User: A glutamate on a strand of the major sperm protein from Strongyloididae sits among arginine, serine and asparagine side chains from a minibinder. What does this site want from its partner?

Target, possibly one domain of the protein: MAAKLRNVRDLVNKPEEPDFKLKIEPTSRLVFQGDKIDSGNTAIQVLIENITEERQAYKIKCTSTELFRVRPPIGVLEPKEITTVTVAFSAGKSGVPECFKHFFAFYHVKAGESKNIKQLWSTTKKPDGVKRMWCIFLKMDGSEFTPPILTDQKPADPDKNTKENNNKETKENNNNTAKKE

Starting binder: QSKFRSYRFTAIDKKGNEIRGVYNLRKKEFNILQQYGMSEKIQEKLTKKAKKKFKKILKKGPPKKRTVTLYIN

This is the structural model for those sequences.
Amino acid sequence: MAAKLRNVRDLVNKPEEPDFKLKIEPTSRLVFQGDKIDSGNTAIQVLIENITEERQAYKIKCTSTELFRVRPPIGVLEPKEITTVTVAFSAGKSGVPECFKHFFAFYHVKAGESKNIKQLWSTTKKPDGVKRMWCIFLKMDGSEFTPPILTDQKPADPDKNTKENNNKETKENNNNTAKKE
Amino acid sequence: QSKFRSYRFTAIDKKGNEIRGVYNLRKKEFNILQQYGMSEKIQEKLTKKAKKKFKKILKKGPPKKRTVTLYIN
Repeated sequence: MAAKLRNVRDLVNKPEEPDFKLKIEPTSRLVFQGDKIDSGNTAIQVLIENITEERQAYKIKCTSTELFRVRPPIGVLEPKEITTVTVAFSAGKSGVPECFKHFFAFYHVKAGESKNIKQLWSTTKKPDGVKRMWCIFLKMDGSEFTPPILTDQKPADPDKNTKENNNKETKENNNNTAKKE
Repeated sequence: QSKFRSYRFTAIDKKGNEIRGVYNLRKKEFNILQQYGMSEKIQEKLTKKAKKKFKKILKKGPPKKRTVTLYIN
């Protein structure tokens, strides 16, 4: 199964971004697998566990709000609590993308006694931890659903696309989540 | 007694079918992790039995370990 994937390096944080300090499963890649993931919805789960002694808020962003839905995209974890985040993929008219083109970014920040986590994130200038994970799309035999087209093109910066998608909708409406609904 | 606010569980029936999930004690919510290759009908039946058995364990107090294994008939 893994022997059929290209050897692509995991995403690394920008130099100013602190390491992700919560426990997260999977740890490196979001895998959407099936022979029919080009139709309907394919859902996977991400587990985030607050292994710290402090209340933590989390936020999740992705490179495409058309391809992915995240439930919940934002939330709070008490110490020693686990949340299950559902990520649903839908190919739509675009088809299944190539592996290693889209990614998710997972953020956390100490929440203290904050009552409004949306406001907490809107006023946060620097998160306390960041982790990025590639999305990969596989058939049941482990091969890439959409094999790569051989090219020398350098991929676009996925972090820019994630931020610009959210900012385009509203600076004044303060809708900073990566959800469509 | 327990310091955990969430529990992982694994439910296994006699045929070897296995589901995994998380129970959040504060929210009193079950979340079942997706299992590839299992029919939806089998997963639904095993899920119902696992939730019922886990609730019986909770009546005796929160489990002492993070992970609870449930054997389903």

Model: That residue is target Glu81, and near it the target offers the hydrophobic side chains of Leu47 and Ile82. All structures and binding effects here are computed, not measured, and may be mistaken. Each round makes substitutions in the parent, the best binder so far, and is judged against it.

User: What comes of Arg5 to Leu, Arg8 to Asn and Leu33 to Met?

Model: The variant is far inferior by the score and is dropped. In the parent, Arg5 hydrogen-bonds to the backbone of target Pro79, and Arg8 forms a salt bridge with target Glu25. The variant cannot be placed reliably on the target, so there are no new contacts to explain the loss.

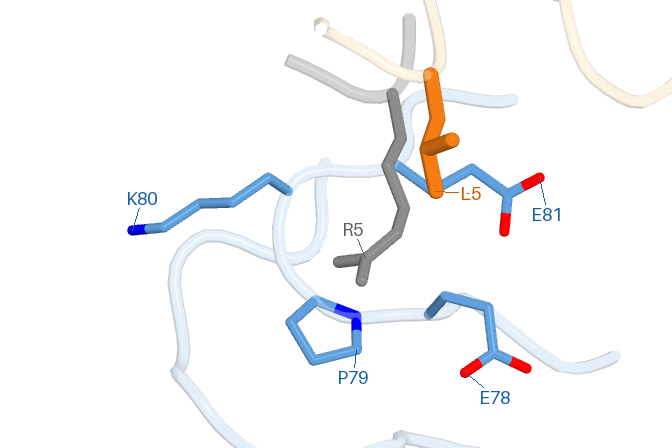
Arg5 to Leu near target Glu78, Pro79, Lys80 and Glu81, with the old side chain gray, the new one orange and target residues blue. These views use one predicted model apiece and draw its polar contacts as dashes; some don't hold up in repeat predictions, and the text doesn't count them.

User: And Arg5 to Pro alone?

Model: That is predicted to be advantageous, and it becomes the parent. This loop position gives up its hydrogen bonds to the target backbone, and proline rests against target Lys80 and Glu81. Binder Arg8 also gains contacts with target Glu49 and Ile82. Proline restricts backbone motion, which may hold the loop in a useful shape.

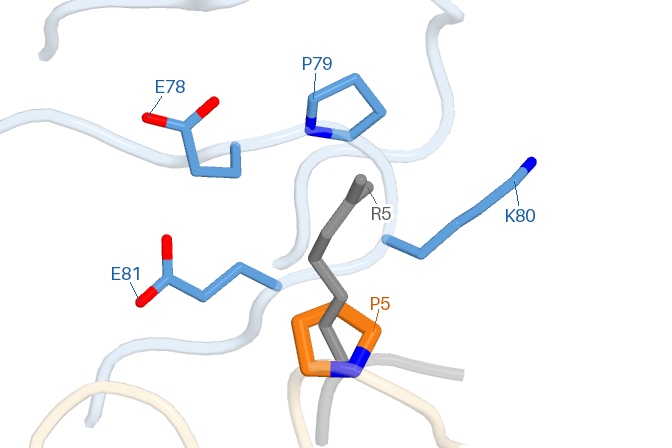
Arg5 to Pro beside target Glu78 through Glu81.

User: How about Arg8 to Leu with Thr67 to Arg?

Model: By the model, this design is less likely to bind, so the parent stays. On the first strand, Leu8 still touches target Ile82 but cannot keep the salt bridges to target Glu25 and Glu49. Position 67, previously without steady contact, brings a positive charge close to target Lys23. Either change could be costly.

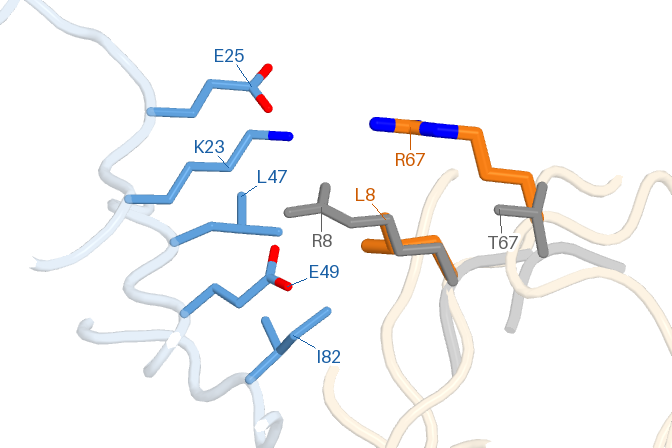
Arg8 to Leu and Thr67 to Arg among target Lys23, Glu25, Glu49 and Ile82.

User: What does Asn31 to Gln do?

Model: It is inferior by the score and is not kept. Asn31, on the third strand, lies against target Thr84, and the longer glutamine adds hydrogen bonds to that residue's side chain and backbone. However, binder Asn24 loses its hydrogen bonds to target Glu81 and Ile82, which may outweigh the local gain.

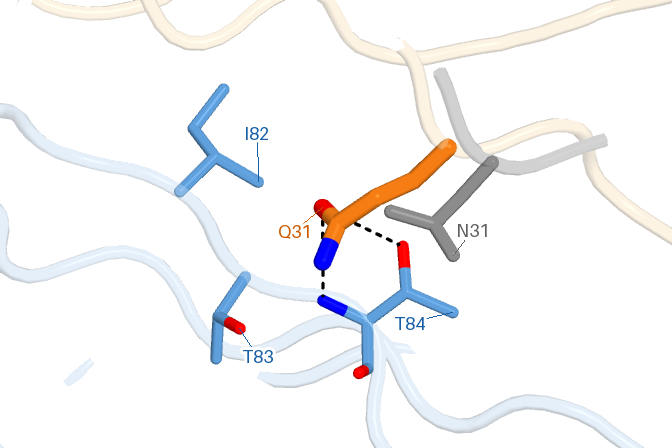
Asn31 to Gln opposite target Ile82, Thr83 and Thr84.

User: Suppose we combine Leu25 to Ala, Gln34 to Leu and Ile42 to Leu?

Model: The result is superior by the score, and all three carry forward. In its loop, Leu34 keeps the backbone hydrogen bond to target Gln45 and adds packing against target Ala43 and Gln45. Binder Ile32 gains a backbone hydrogen bond to that same glutamine, and binder Tyr36 reaches target Met140. Positions 25 and 42 make no lasting target contact, so Leu34 is a plausible contributor, though it is not isolated.

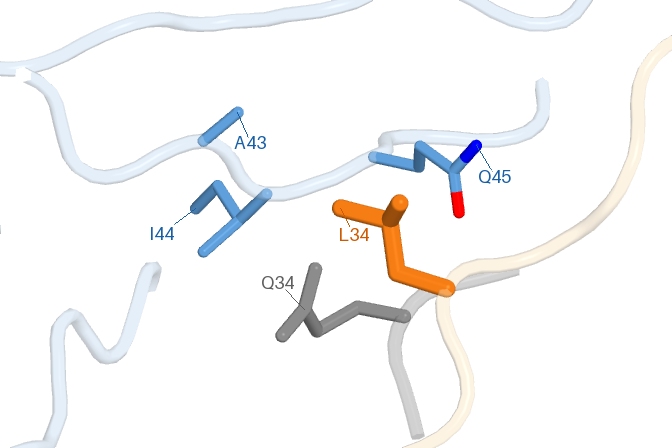
Gln34 to Leu alongside target Ala43, Ile44 and Gln45.

User: How does Asn31 to Gln fare on this parent?

Model: It is again predicted to be damaging and is set aside. Glutamine adds hydrogen bonds to target Thr83 and the Thr84 backbone, but binder Val22 leaves target Leu47, and binder Asn24 loses its bond to the target Ile82 backbone. Fitting the longer side chain may disturb the neighboring strand.

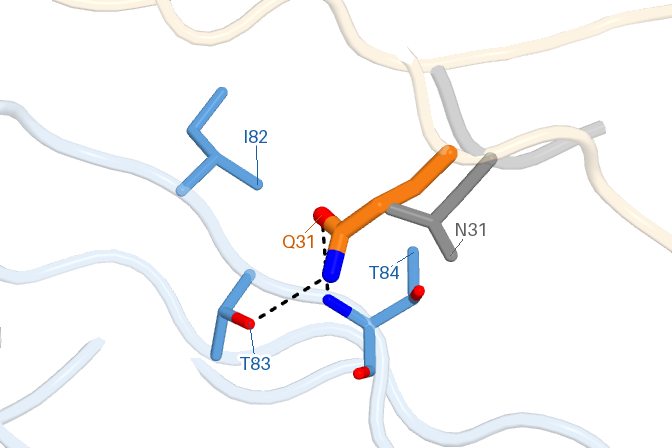
Asn31 to Gln near target Thr83 and Thr84.

User: What about Arg8 to Leu by itself?

Model: The model makes it less likely to bind than the parent, which stands. Contact with target Ile82 survives, while the salt bridges to target Glu25 and Glu49 disappear. In this setting, those attractions seem worth more than relief from the nearby positive charge of target Lys23.

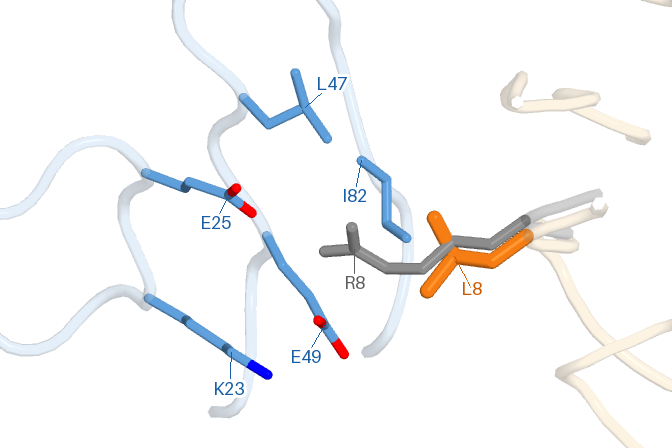
Arg8 to Leu with target Lys23, Glu25, Glu49 and Ile82.

User: And Arg8 to Leu together with Glu44 to Asp?

Model: This pair is inferior by the score and is discarded. Leu8 forfeits the same salt bridges. Position 44, in the binder's helix, has no steady target contact as either acid, so it offers no evident compensation.

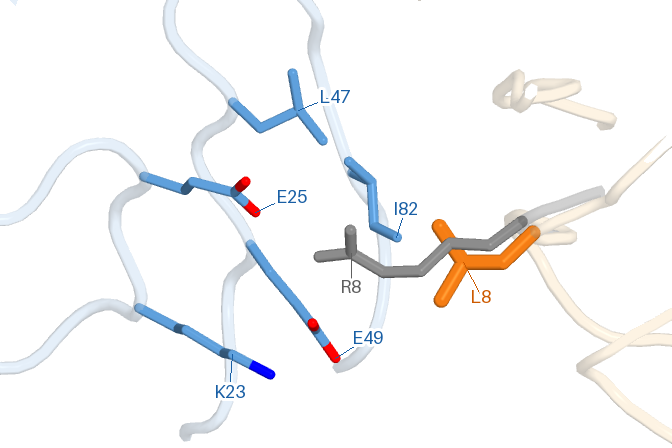
Arg8 to Leu facing target Glu25, Leu47, Glu49 and Ile82.

User: What happens with Arg8 to Leu, Asn31 to Gln and Arg66 to Asn?

Model: Together they are predicted to be advantageous, giving a new parent. Leu8 now settles against target Leu47, and binder Arg20 takes over the salt bridge to target Glu25. Gln31 hydrogen-bonds to target Thr83 and Thr84. Loop residue 66 trades a salt bridge with target Glu49 and contacts with target Lys80 for a hydrogen bond to Glu49.

Leu8 and Gln31 each lose alone, so context matters. The shorter Asn66 may let the binder sit differently, but no round tests that substitution separately.

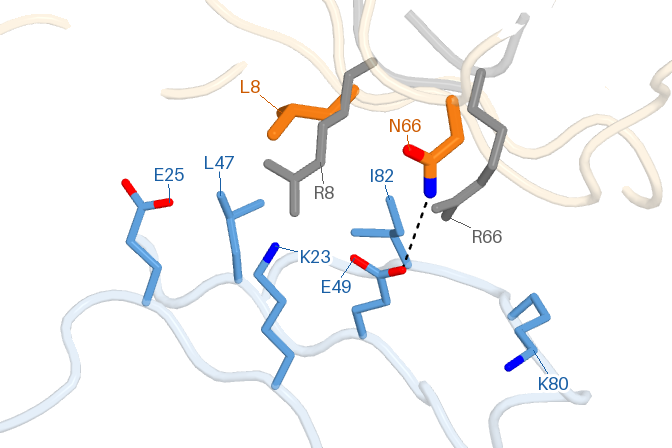
Arg8 to Leu and Arg66 to Asn amid target Glu25, Leu47, Glu49 and Lys80.

User: How do Ser6 to Thr, Leu33 to Phe and Tyr36 to Lys compare?

Model: They make binding much less likely, by the model, and none is kept. Thr6 preserves serine's contacts with target Glu81 and Ile82. Phe33 retains target Leu47 and Thr84 but loses Gln45, and Lys36, like the tyrosine, only grazes the target. Extra bulk may fit poorly, but these modest contact changes do not explain so large a drop.

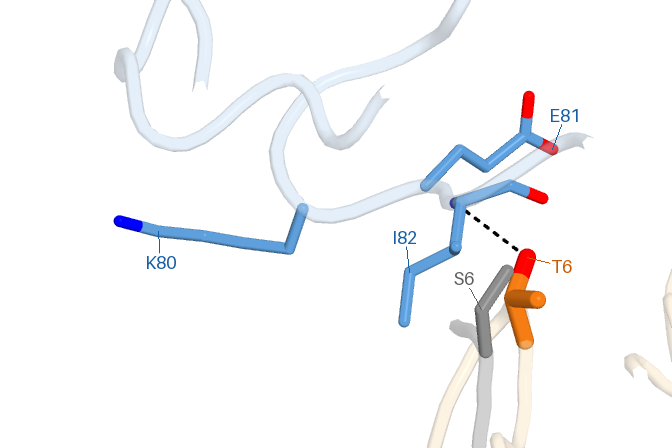
Ser6 to Thr next to target Lys80, Glu81 and Ile82.

User: What of Pro5 to Arg, Leu34 to Gln and Thr47 to Val?

Model: By the score, this is far inferior, and the parent remains. Arg5 regains its hydrogen bond to the target Pro79 backbone but loses proline's packing on target Lys80. Gln34 keeps only the backbone bond to target Gln45, while binder position 47 stays off the interface. Undoing two earlier substitutions may cost rigidity and packing, though an effect of valine on the helix is also possible.

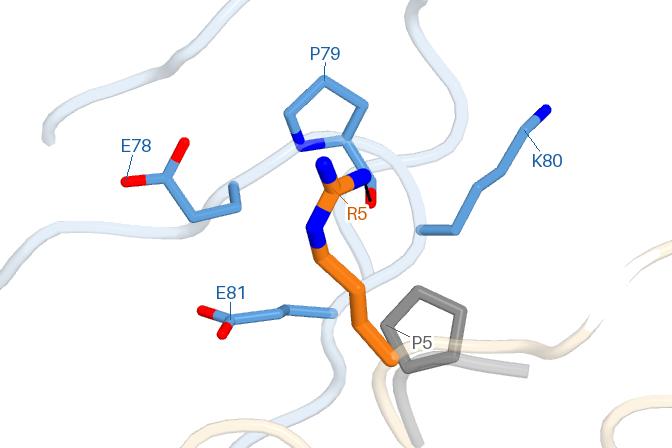
Pro5 to Arg by target Glu78, Pro79, Lys80 and Glu81.

User: And Arg26 to Lys, Ile32 to Thr and Leu33 to Glu?

Model: The set is predicted to be severely damaging and is dropped. Loop residue Arg26 forms a salt bridge with target Glu81, whereas lysine only brushes it. Glu33 keeps contact with target Gln45 but loses Leu47 and Thr84, plausibly because a carboxylate suits that partly nonpolar patch poorly. Position 32 has no steady contact before or after.

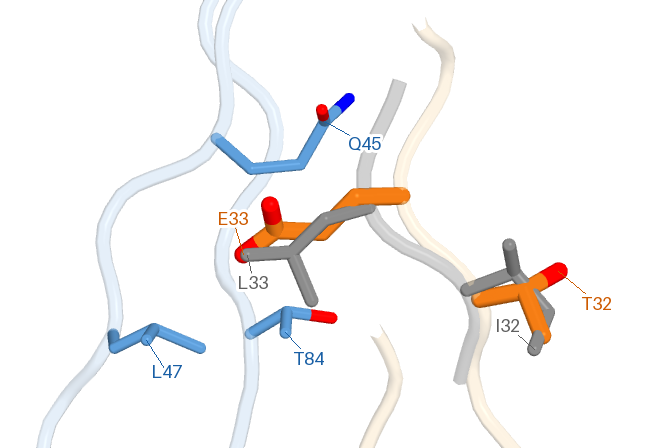
Leu33 to Glu and Ile32 to Thr near target Gln45, Leu47 and Thr84.

User: What follows from Leu8 to Met, Arg26 to Tyr and Asn66 to Asp?

Model: The model rates this design far less likely to bind, so it is not adopted. Met8 touches target Ile82 as well as Leu47. Tyr26 stays against target Glu78 but loses the Glu81 salt bridge, which binder Lys27 picks up. Asp66 replaces a hydrogen bond to target Glu49 with a like charge. The charge changes are reasonable suspects, but their shares are unknown.

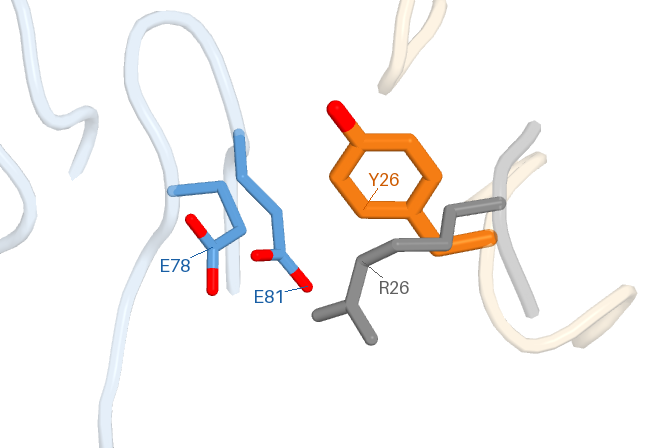
Arg26 to Tyr with target Glu78 and Glu81.

User: How about Ser6 to Met, Arg26 to Asn and Leu34 to Val?

Model: That combination is greatly inferior by the score, leaving the parent in place. It removes the serine that hydrogen-bonds to the target Ile82 backbone, the arginine paired with target Glu81 and the leucine lying against target Gln45. No dependable binding arrangement emerges, so what the replacements do is unclear.

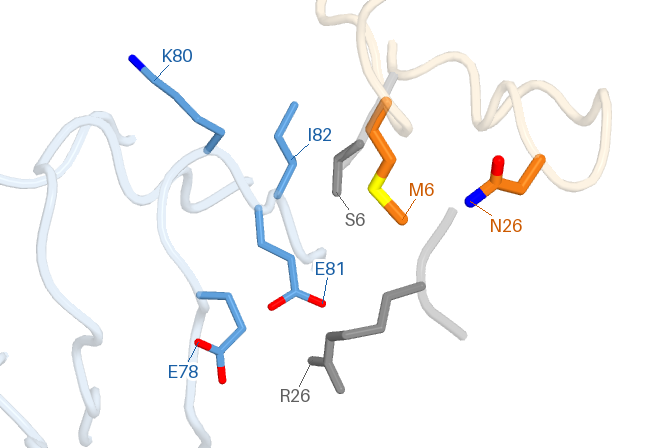
Ser6 to Met and Arg26 to Asn around target Glu78, Lys80, Glu81 and Ile82.

User: What do Arg20 to Tyr and Leu34 to Tyr give?

Model: A strongly damaging effect is predicted, and neither is retained. Arg20, on the second strand, pairs with target Glu25, and Leu34 engages target Gln45. Neither tyrosine holds a steady contact, so the loss probably reflects giving up one or both of those anchors.

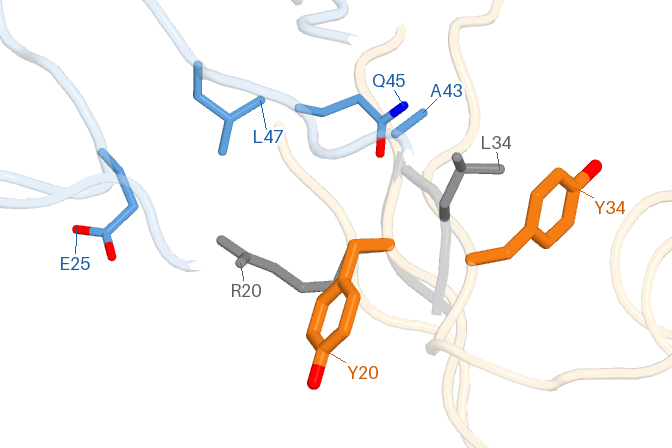
Leu34 to Tyr and Arg20 to Tyr with target Glu25, Ala43, Gln45 and Leu47.

User: And Asn66 to Asp on its own?

Model: It is less likely to bind, by the model, so Asn66 stays. The hydrogen bond to target Glu49 gives way to two negative charges close together. Asparagine and aspartate are nearly the same size, which points to repulsion and the missing hydrogen-bond donor.

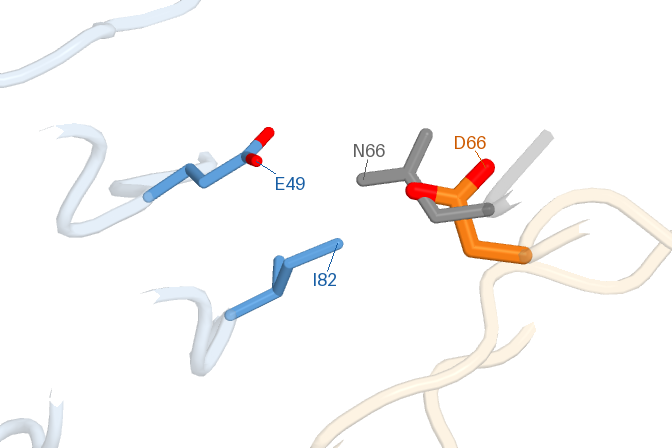
Asn66 to Asp beside target Glu49 and Ile82.

User: What is the effect of Lys56 to Glu with Thr67 to Arg?

Model: This design is superior by the score and becomes the parent. Unlike threonine, Arg67 on the fourth strand forms a salt bridge with target Glu49, although it also approaches target Lys23. That bridge is absent in the earlier Arg67 variant, perhaps because binder Arg66 occupies the glutamate there. Helix position 56 has no steady target contact, but an indirect contribution cannot be excluded.

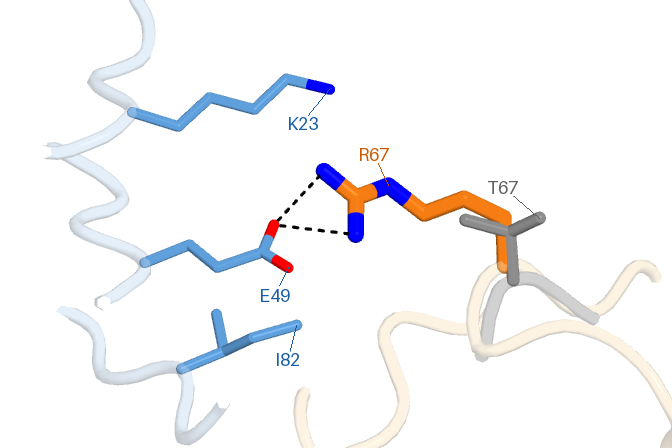
Thr67 to Arg near target Lys23, Glu49 and Ile82.

User: How does Leu8 to Phe fare?

Model: It is predicted to be damaging, and Leu8 is kept. Phenylalanine still meets target Leu47, but binder Arg20 loses its salt bridge to target Glu25, and binder Leu34 its packing on target Gln45. The larger ring may nudge the binder out of position.

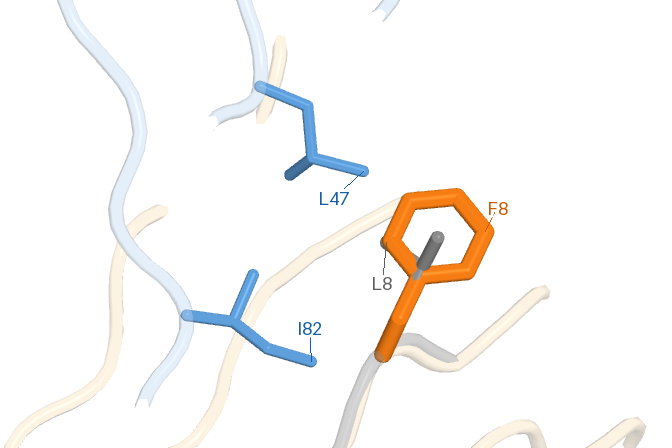
Leu8 to Phe opposite target Leu47 and Ile82.

User: Which design comes out best overall?

Model: The parent that gains Glu56 and Arg67 is far superior to the start by the score, with a confidently predicted interface. It also carries Pro5, Leu8, Ala25, Gln31, Leu34, Leu42 and Asn66.

Its sequence: QSKFPSYLFTAIDKKGNEIRGVYNARKKEFQILLQYGMSEKLQEKLTKKAKKKFKEILKKGPPKKNRVTLYIN

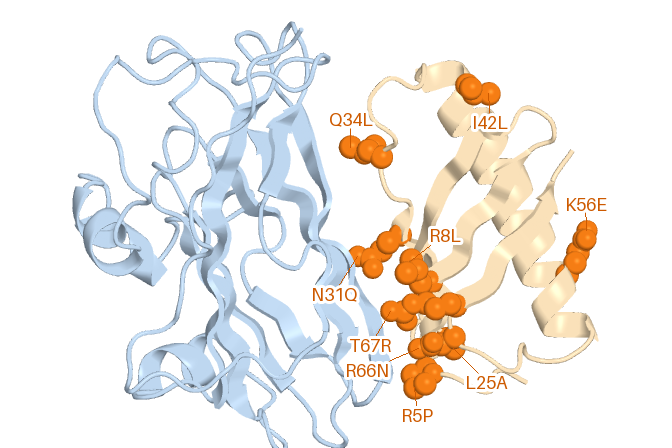
The whole final complex, with the target pale blue, the binder pale orange and side chains that differ from the start as orange spheres.

User: So what does this target want from a binder?

Model: The predictions favor moderately sized hydrophobic side chains in the middle: Leu8 and Leu33 on target Leu47, Val22 on target Ile82, and Leu34 on target Gln45. Around them, they favor partners for the target's acids: Arg20 for Glu25, Asn24 and Arg26 for Glu81, and Asn66 and Arg67 for Glu49. Binder Pro5, Ser6 and Gln31 line the target strand from Lys80 to Thr84, proline by packing and the others with hydrogen bonds. Leu8 and Gln31 are favored only when introduced together with Asn66.

The predictions argue against an acid at binder position 66 or phenylalanine at 8. With less certainty, because the substitutions come in groups, they also argue against replacing Arg20 or Arg26, placing charge or a ring at 33, and giving up leucine at 34.